The binder covers one face of a β-sheet, with its bordering loops, on the Gnk2-homologous domain of Arabidopsis thaliana cysteine-rich receptor-like protein kinase 29. Aromatic and aliphatic side chains fill the middle of this surface, and several arginines stand around it.

The target sequence: FDPDFNCVDRGNFTANSTFAGNLNRLVSSLSSLKSQAYGFYNLSSGDSSGERAYAIGLCRREVKRDDCVSCIQTAARNLTKQCPLTKQAVVWYTHCMFRYSNRTI

The starting design, a minibinder of 82 residues: QSLEELLKFFSLEYLEDYVSFILNNKITVEEVEKKIIKNLYFPSDKASKKTKRIQKEWAEDFRLILRVVKKLMEEREKEKKQ

Structure prediction before any mutation:
Amino acid sequence: FDPDFNCVDRGNFTANSTFAGNLNRLVSSLSSLKSQAYGFYNLSSGDSSGERAYAIGLCRREVKRDDCVSCIQTAARNLTKQCPLTKQAVVWYTHCMFRYSNRTI
Amino acid sequence: QSLEELLKFFSLEYLEDYVSFILNNKITVEEVEKKIIKNLYFPSDKASKKTKRIQKEWAEDFRLILRVVKKLMEEREKEKKQ
């Protein structure tokens, strides 16, 4: 049950950047996922500027909705800790995955 | 592999979320499939053997899910035309 992290070598962002704010808002919004597609979450945060944060969360079909949301929230939190200030990153758990990017995905 | 048989493997709640997403965003099942598959296999030379196996299993599961979603949407469209 060890997650695999990939801090993609596509550069870093600064803590005070607009992207940092957009990513933080995106990760914070995961608490409200109950109203989206079960097992597939396609998310973004930010204005039409070039600083939007994009994310995808996926869950296996055998995972219940509440467990899926919890898994993705945990994955996102751990991903930002494991890959600090990284523009693109992904983590794979047994039953869910979460990835984010500064570019559309 | 009738729609009824496939529906036994998936909760209707799970499938309805996909249907709603597709209809609300005015996209095709094929577009959703491409997006999921693209994001499952984003290359990483650091992915463990366990993760690579899981990615393959996930891809097969999502292809099946989306095939069922497509069949469900097609059957509902046929019923509307009656």

All structures and binding effects described here come from computation rather than measurement.

At the start, the binder's helix 2 lies against target Y38 and F40, and helix 3 crosses target I56 and L58. Helix 4 runs from target D4 and W92 to the charged loop of R60, R61 and E62. Each variant mutates the working design, meaning the best binder so far, and is compared with it.

With Y14F+L40N, the modelled interaction gets much weaker. Binder Y14 in helix 2 originally rests against target Y38 and R61, and binder L40 in helix 3 against target L58. The variant cannot be placed reliably on the target, so the costs of losing a hydroxyl and of making a hydrophobic site polar cannot be separated.

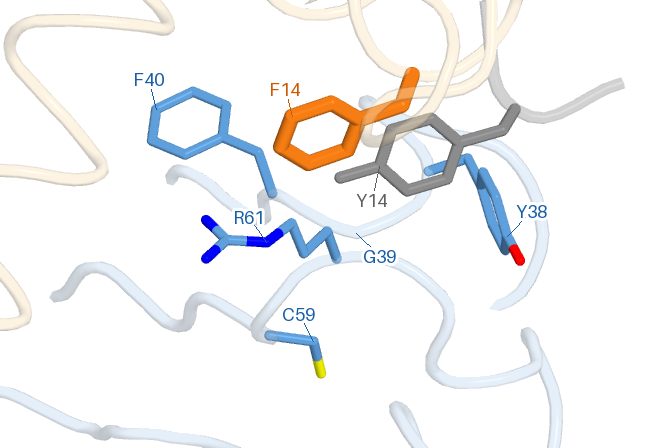
Y14F beside target Y38, G39, F40, C59 and R61, with the old side chain gray, the new one orange and target residues blue. Dashes in these pictures mark polar contacts in a single prediction; a bond that most other predictions lack is treated as absent in the text.

L40I is predicted to bind far better and becomes the working design. Isoleucine meets target L58 just as leucine does. Elsewhere, the backbone of binder F9 gains a hydrogen bond to target R61 and binder I54 reaches target W92, while some contacts with target D4 lapse. The β-branched side chain may seat the helices differently, but its own contacts do not explain so large a gain.

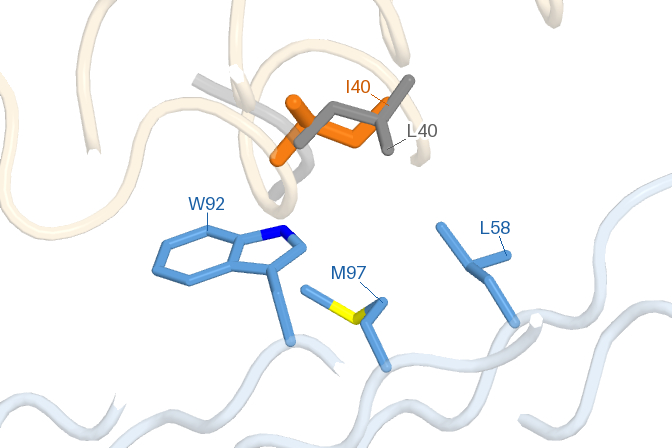
L40I with target L58, W92 and M97.

K35Y+F62I leaves predicted binding about the same and is not kept. In helix 3, the lysine's hydrogen bond to the backbone of target I105 gives way to a glancing tyrosine contact. In helix 4, isoleucine loses the phenylalanine's contact with target L58. Neither original contact appears essential, unless the mutations offset each other.

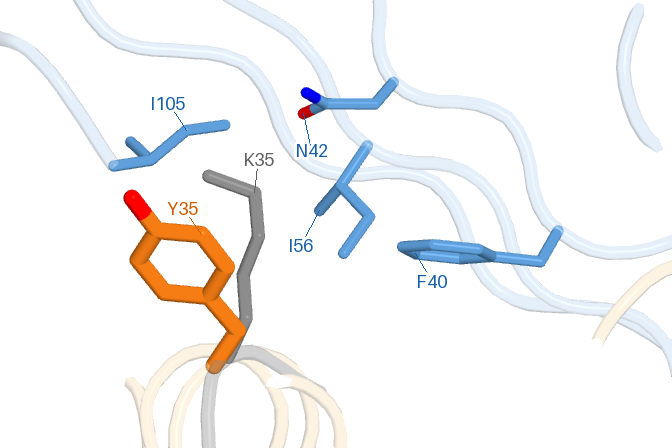
K35Y with target F40, N42, I56 and I105.

Y14W weakens the modelled interaction. In the working design, the tyrosine nestles among target Y38, G39, R60 and R61 and hydrogen-bonds to the backbone of target C59. Tryptophan retains only the Y38 and R61 contacts, suggesting that the larger ring cannot reproduce the phenol's fit and hydrogen bond.

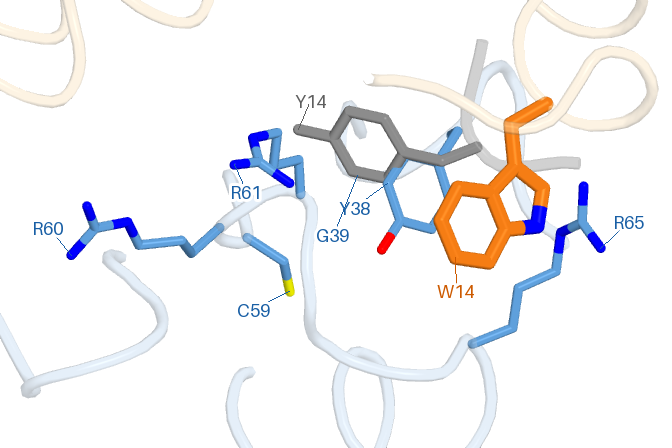
Y14W among target Y38, G39, C59, R60, R61 and R65.

The design carrying W58D is predicted to bind far worse. This helix 4 tryptophan spans target L58, R60, W92, H95, C96 and M97, whereas aspartate reaches only R60. It forms a salt bridge there, but binder D61 loses its own bridge to that arginine. Trading one ion pair for another probably does little to repay the lost nonpolar surface.

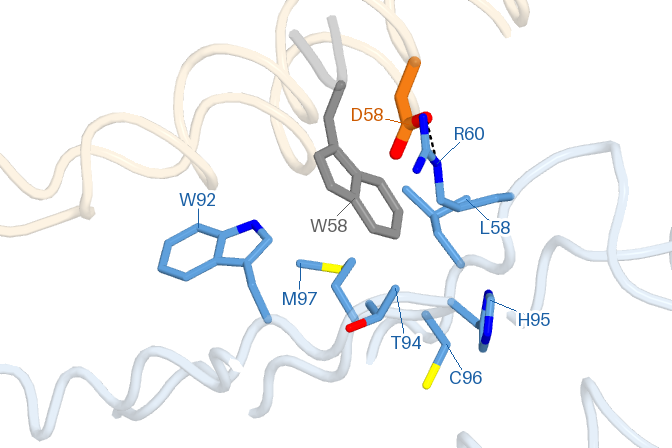
W58D with target L58, R60, W92, H95, C96 and M97.

F62Y makes the modelled interaction weaker. The binder's phenylalanine leans on target L58, while tyrosine instead hydrogen-bonds to the backbone of target G39 and C59. Meanwhile, binder Y14 loses touch with target R61, and binder D17 loses its hydrogen bond to the backbone of target Y38. The added hydroxyl may be crowding a site that binder Y14 already serves.

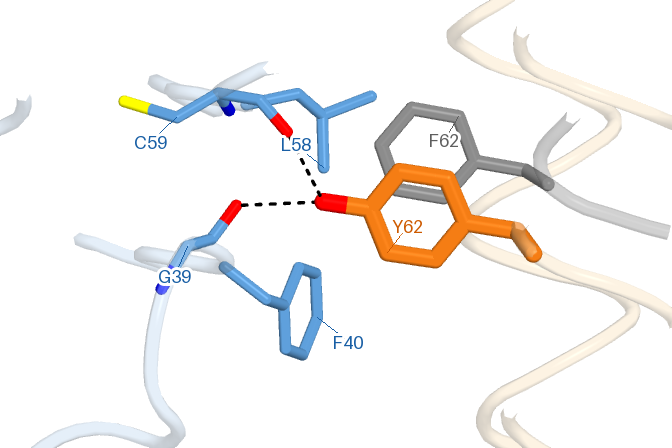
F62Y beside target G39, F40, L58 and C59.

For Y14F+D61N, the prediction is worse binding. Phenylalanine lacks the hydrogen bond to target C59 and the contacts with target G39 and R60. In helix 4, neutral asparagine only grazes the loop where aspartate forms salt bridges with target R60 and R61. Either loss could account for the result.

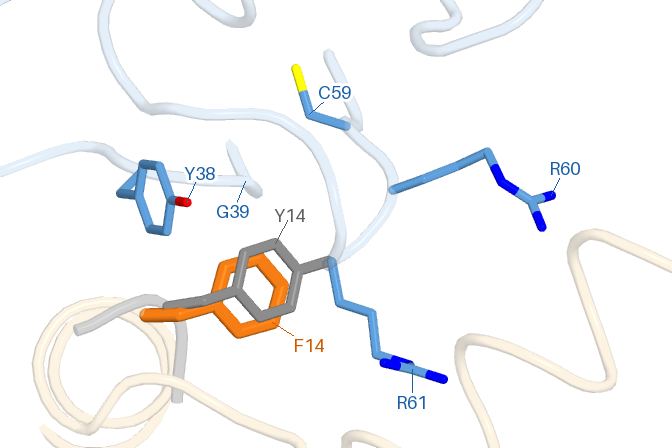
Y14F with target Y38, G39, C59, R60 and R61.

S11D+D17G strengthens the modelled interaction, and both mutations join L40I in the working design. In the loop before helix 2, aspartate hydrogen-bonds to target Y38, which serine hardly reaches. Glycine, within helix 2, gives up most of the old contact with target A37 and Y38, including a hydrogen bond, while binder F21 gains contact with target N42. The new bond or the room left by glycine may help, but neither is tested alone.

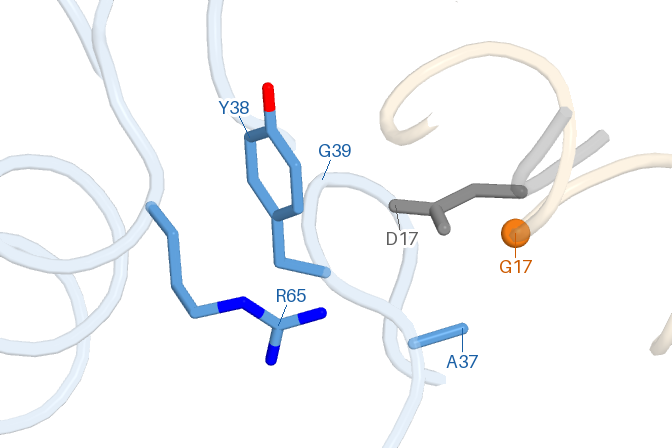
D17G near target A37, Y38, G39 and R65.

Y14Q+F21G is predicted to bind much worse. Glutamine stays against target Y38 and R61 but hydrogen-bonds to the backbone of target R60 and V63 in place of C59. Glycine removes the helix 2 ring that covers target F40 and N42, and binder I40 also parts from target L58. The new polar contacts seem a poor exchange for two aromatic rings.

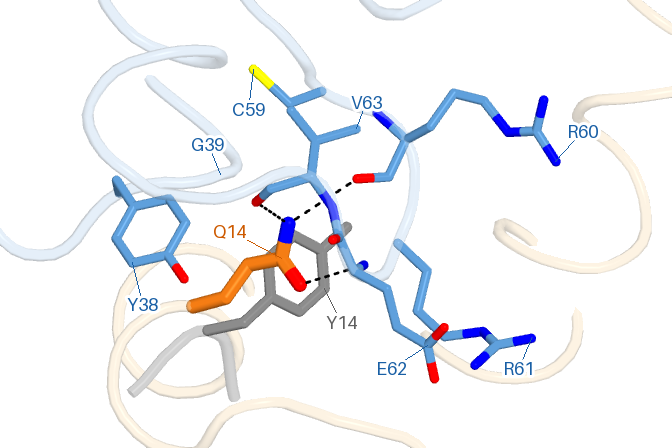
Y14Q among target Y38, C59, R60, R61 and V63.

Under K35R+I40R, the modelled interaction becomes far weaker. Binder R35 preserves the hydrogen bond to the backbone of target I105. Binder R40, however, abandons the isoleucine's contacts with target L58 and W92 and lies near the like charge of target R10, and the binder shifts on the surface. A charge at this hydrophobic position is the likelier cause, though the pair does not isolate it.

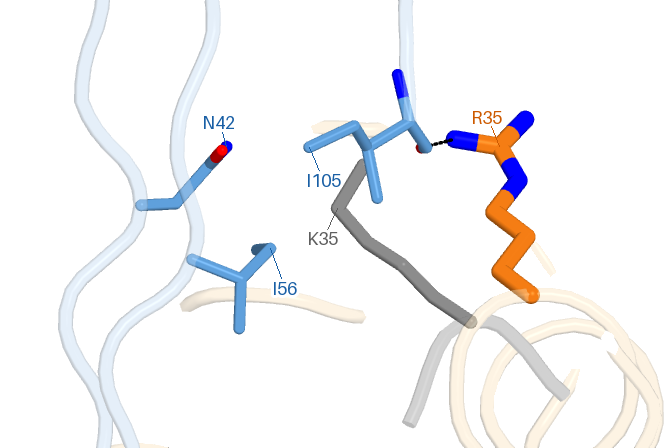
K35R with target N42, I56 and I105.

The combination Y14L+F21E is predicted to bind far worse. Leucine lies against target F40, away from the tyrosine's niche between target Y38 and R61. Glutamate finds no lasting partner where phenylalanine covers target F40 and N42. Binder D11 and E13 also lose target Y38, which suggests that helix 2 is dislodged without these rings.

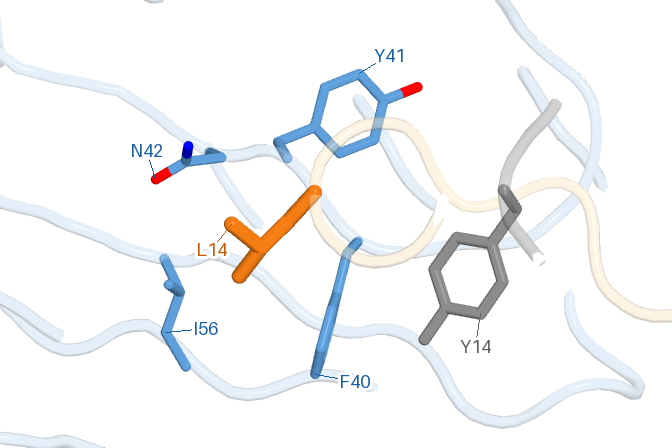
Y14L with target F40, Y41, N42 and I56, the old binder laid onto the new pose.

D61V+I65W greatly weakens the modelled interaction. Valine touches target R60 but cannot form the aspartate's salt bridges, and tryptophan, a turn along helix 4, meets target R61 as isoleucine does. The hydrogen bonds from binder F9 to target R61 and from binder D11 to target Y38 disappear. Lost polar pairing and added bulk may both disturb this edge.

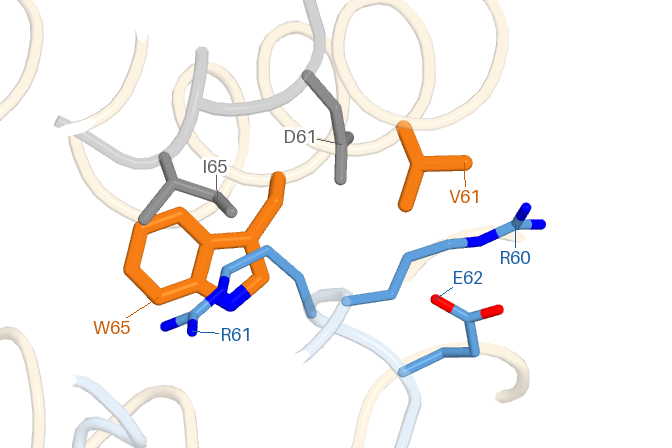
D61V+I65W beside target R60, R61 and E62.

V32L+D61H is predicted to bind better, and both mutations are carried forward. In helix 3, the longer leucine settles onto target F40, which valine only brushes. Histidine lies against target R60 and R61, hydrogen-bonding to the former and to the backbone of the latter. It gives up the aspartate's salt bridges but removes a negative charge near target E62. Fuller hydrophobic cover, a better match to this loop of mixed charge, or both may explain the gain.

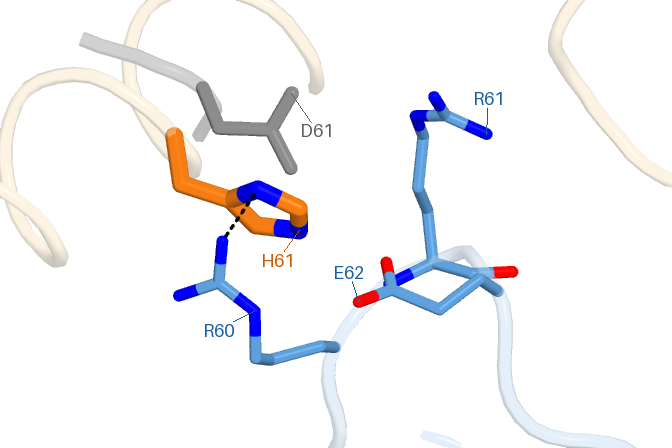
D61H beside target R60, R61 and E62.

With F10I+I40L, the modelled interaction is essentially unchanged, and the working design stays. Isoleucine at binder loop position 10 keeps the contact with target R61. Leucine at binder position 40 touches target M97 as well as L58, while binder D11 loses its bond to target Y38. Leucine's earlier disadvantage is not evident here, so it may depend on the surrounding mutations.

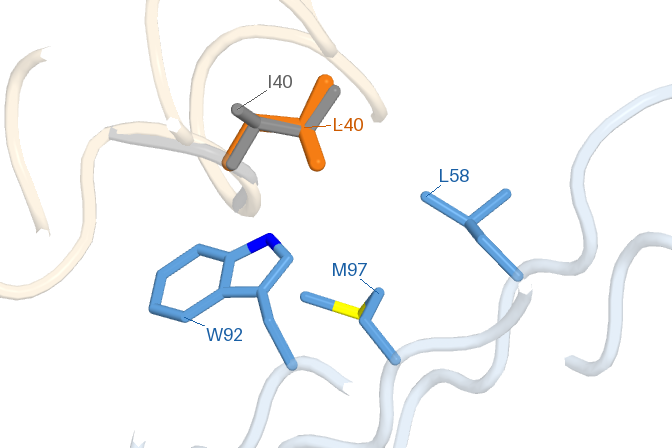
I40L with target L58, W92 and M97.

W58I makes predicted binding much worse. Isoleucine reaches target L58 and R60 but none of the tryptophan's partners W92, H95, C96 and M97. Since both a charged and a nonpolar replacement fare badly, the site appears to need the breadth of the indole ring, beyond hydrophobicity alone.

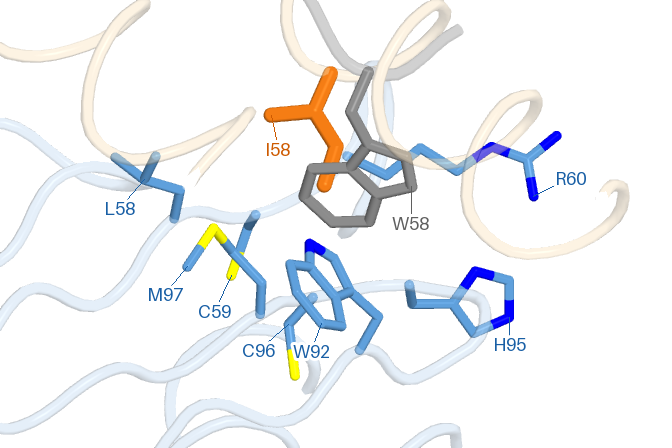
W58I with target L58, R60, W92, H95, C96 and M97.

I40M+F42L is predicted to bind about as well as the working design and is not adopted. Methionine keeps target L58 and adds M97. In the loop after helix 3, leucine touches target N6 in place of the phenylalanine's V8, Q88, A89, V90 and R99. Either that broad contact contributes less than its extent suggests, or gains elsewhere balance its loss.

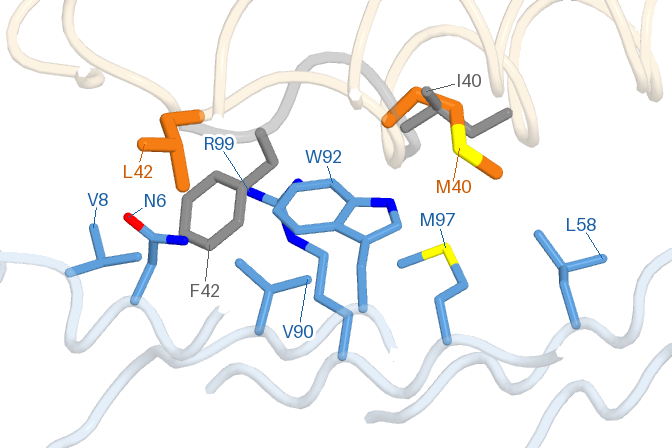
I40M+F42L with target N6, V8, L58, V90, W92, M97 and R99.

After E57Y+W58L, the modelled interaction is far weaker. In helix 4, tyrosine replaces the glutamate's salt bridge to target R60 with hydrogen bonds to target R60 and E62. Leucine retains target R60 and M97 but loses W92, H95 and C96, and binder Y14 loses its bond to target C59. The other replacements of binder W58 point to the missing indole, leaving the effect of E57Y unknown.

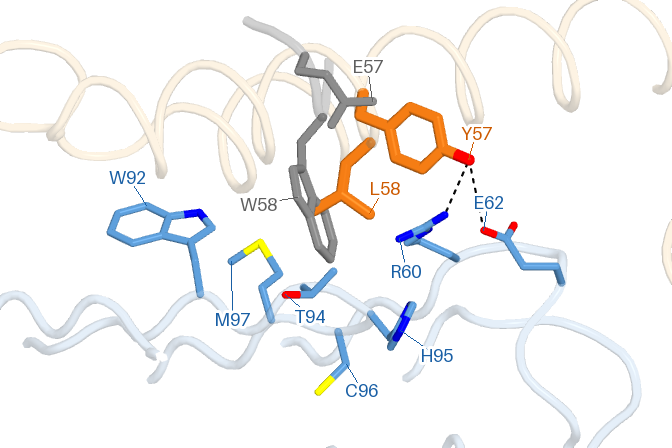
E57Y+W58L with target R60, E62, W92, H95, C96 and M97.

The best design of the series carries S11D+D17G+V32L+L40I+D61H. It is predicted to bind far better than the start, and its interface is modelled with confidence.

Its sequence: QSLEELLKFFDLEYLEGYVSFILNNKITVEELEKKIIKNIYFPSDKASKKTKRIQKEWAEHFRLILRVVKKLMEEREKEKKQ

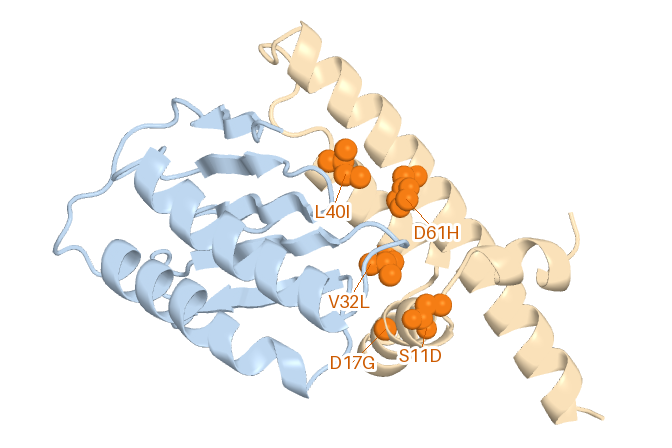
The whole final complex, with the target pale blue, the binder pale orange and side chains that differ from the start as orange spheres.

Against this target, the predictions favor two aromatic anchors. One is tryptophan at binder position 58, spread across target R60, W92 and H95 to M97. The other is tyrosine at binder position 14, lodged between target Y38 and R61 and bonded to the backbone of C59. Over the sheet they favor nonpolar side chains. Isoleucine at binder position 40 suits target L58, with leucine or methionine tolerated in later combinations. On the evidence of paired mutations, phenylalanine at binder position 21 and leucine at 32 suit target F40.

At the rim, again judging from pairs, the predictions favor histidine at binder position 61 against the charged loop, and aspartate at 11 with glycine at 17 beside target Y38. Binder positions 10 and 42 appear more forgiving. The changes to avoid are shrinking binder W58, replacing binder Y14, adding a hydroxyl to binder F62 and, probably, placing polar or charged side chains at binder positions 21 and 40. In these models, a new hydrogen bond or salt bridge does not make up for a lost aromatic anchor.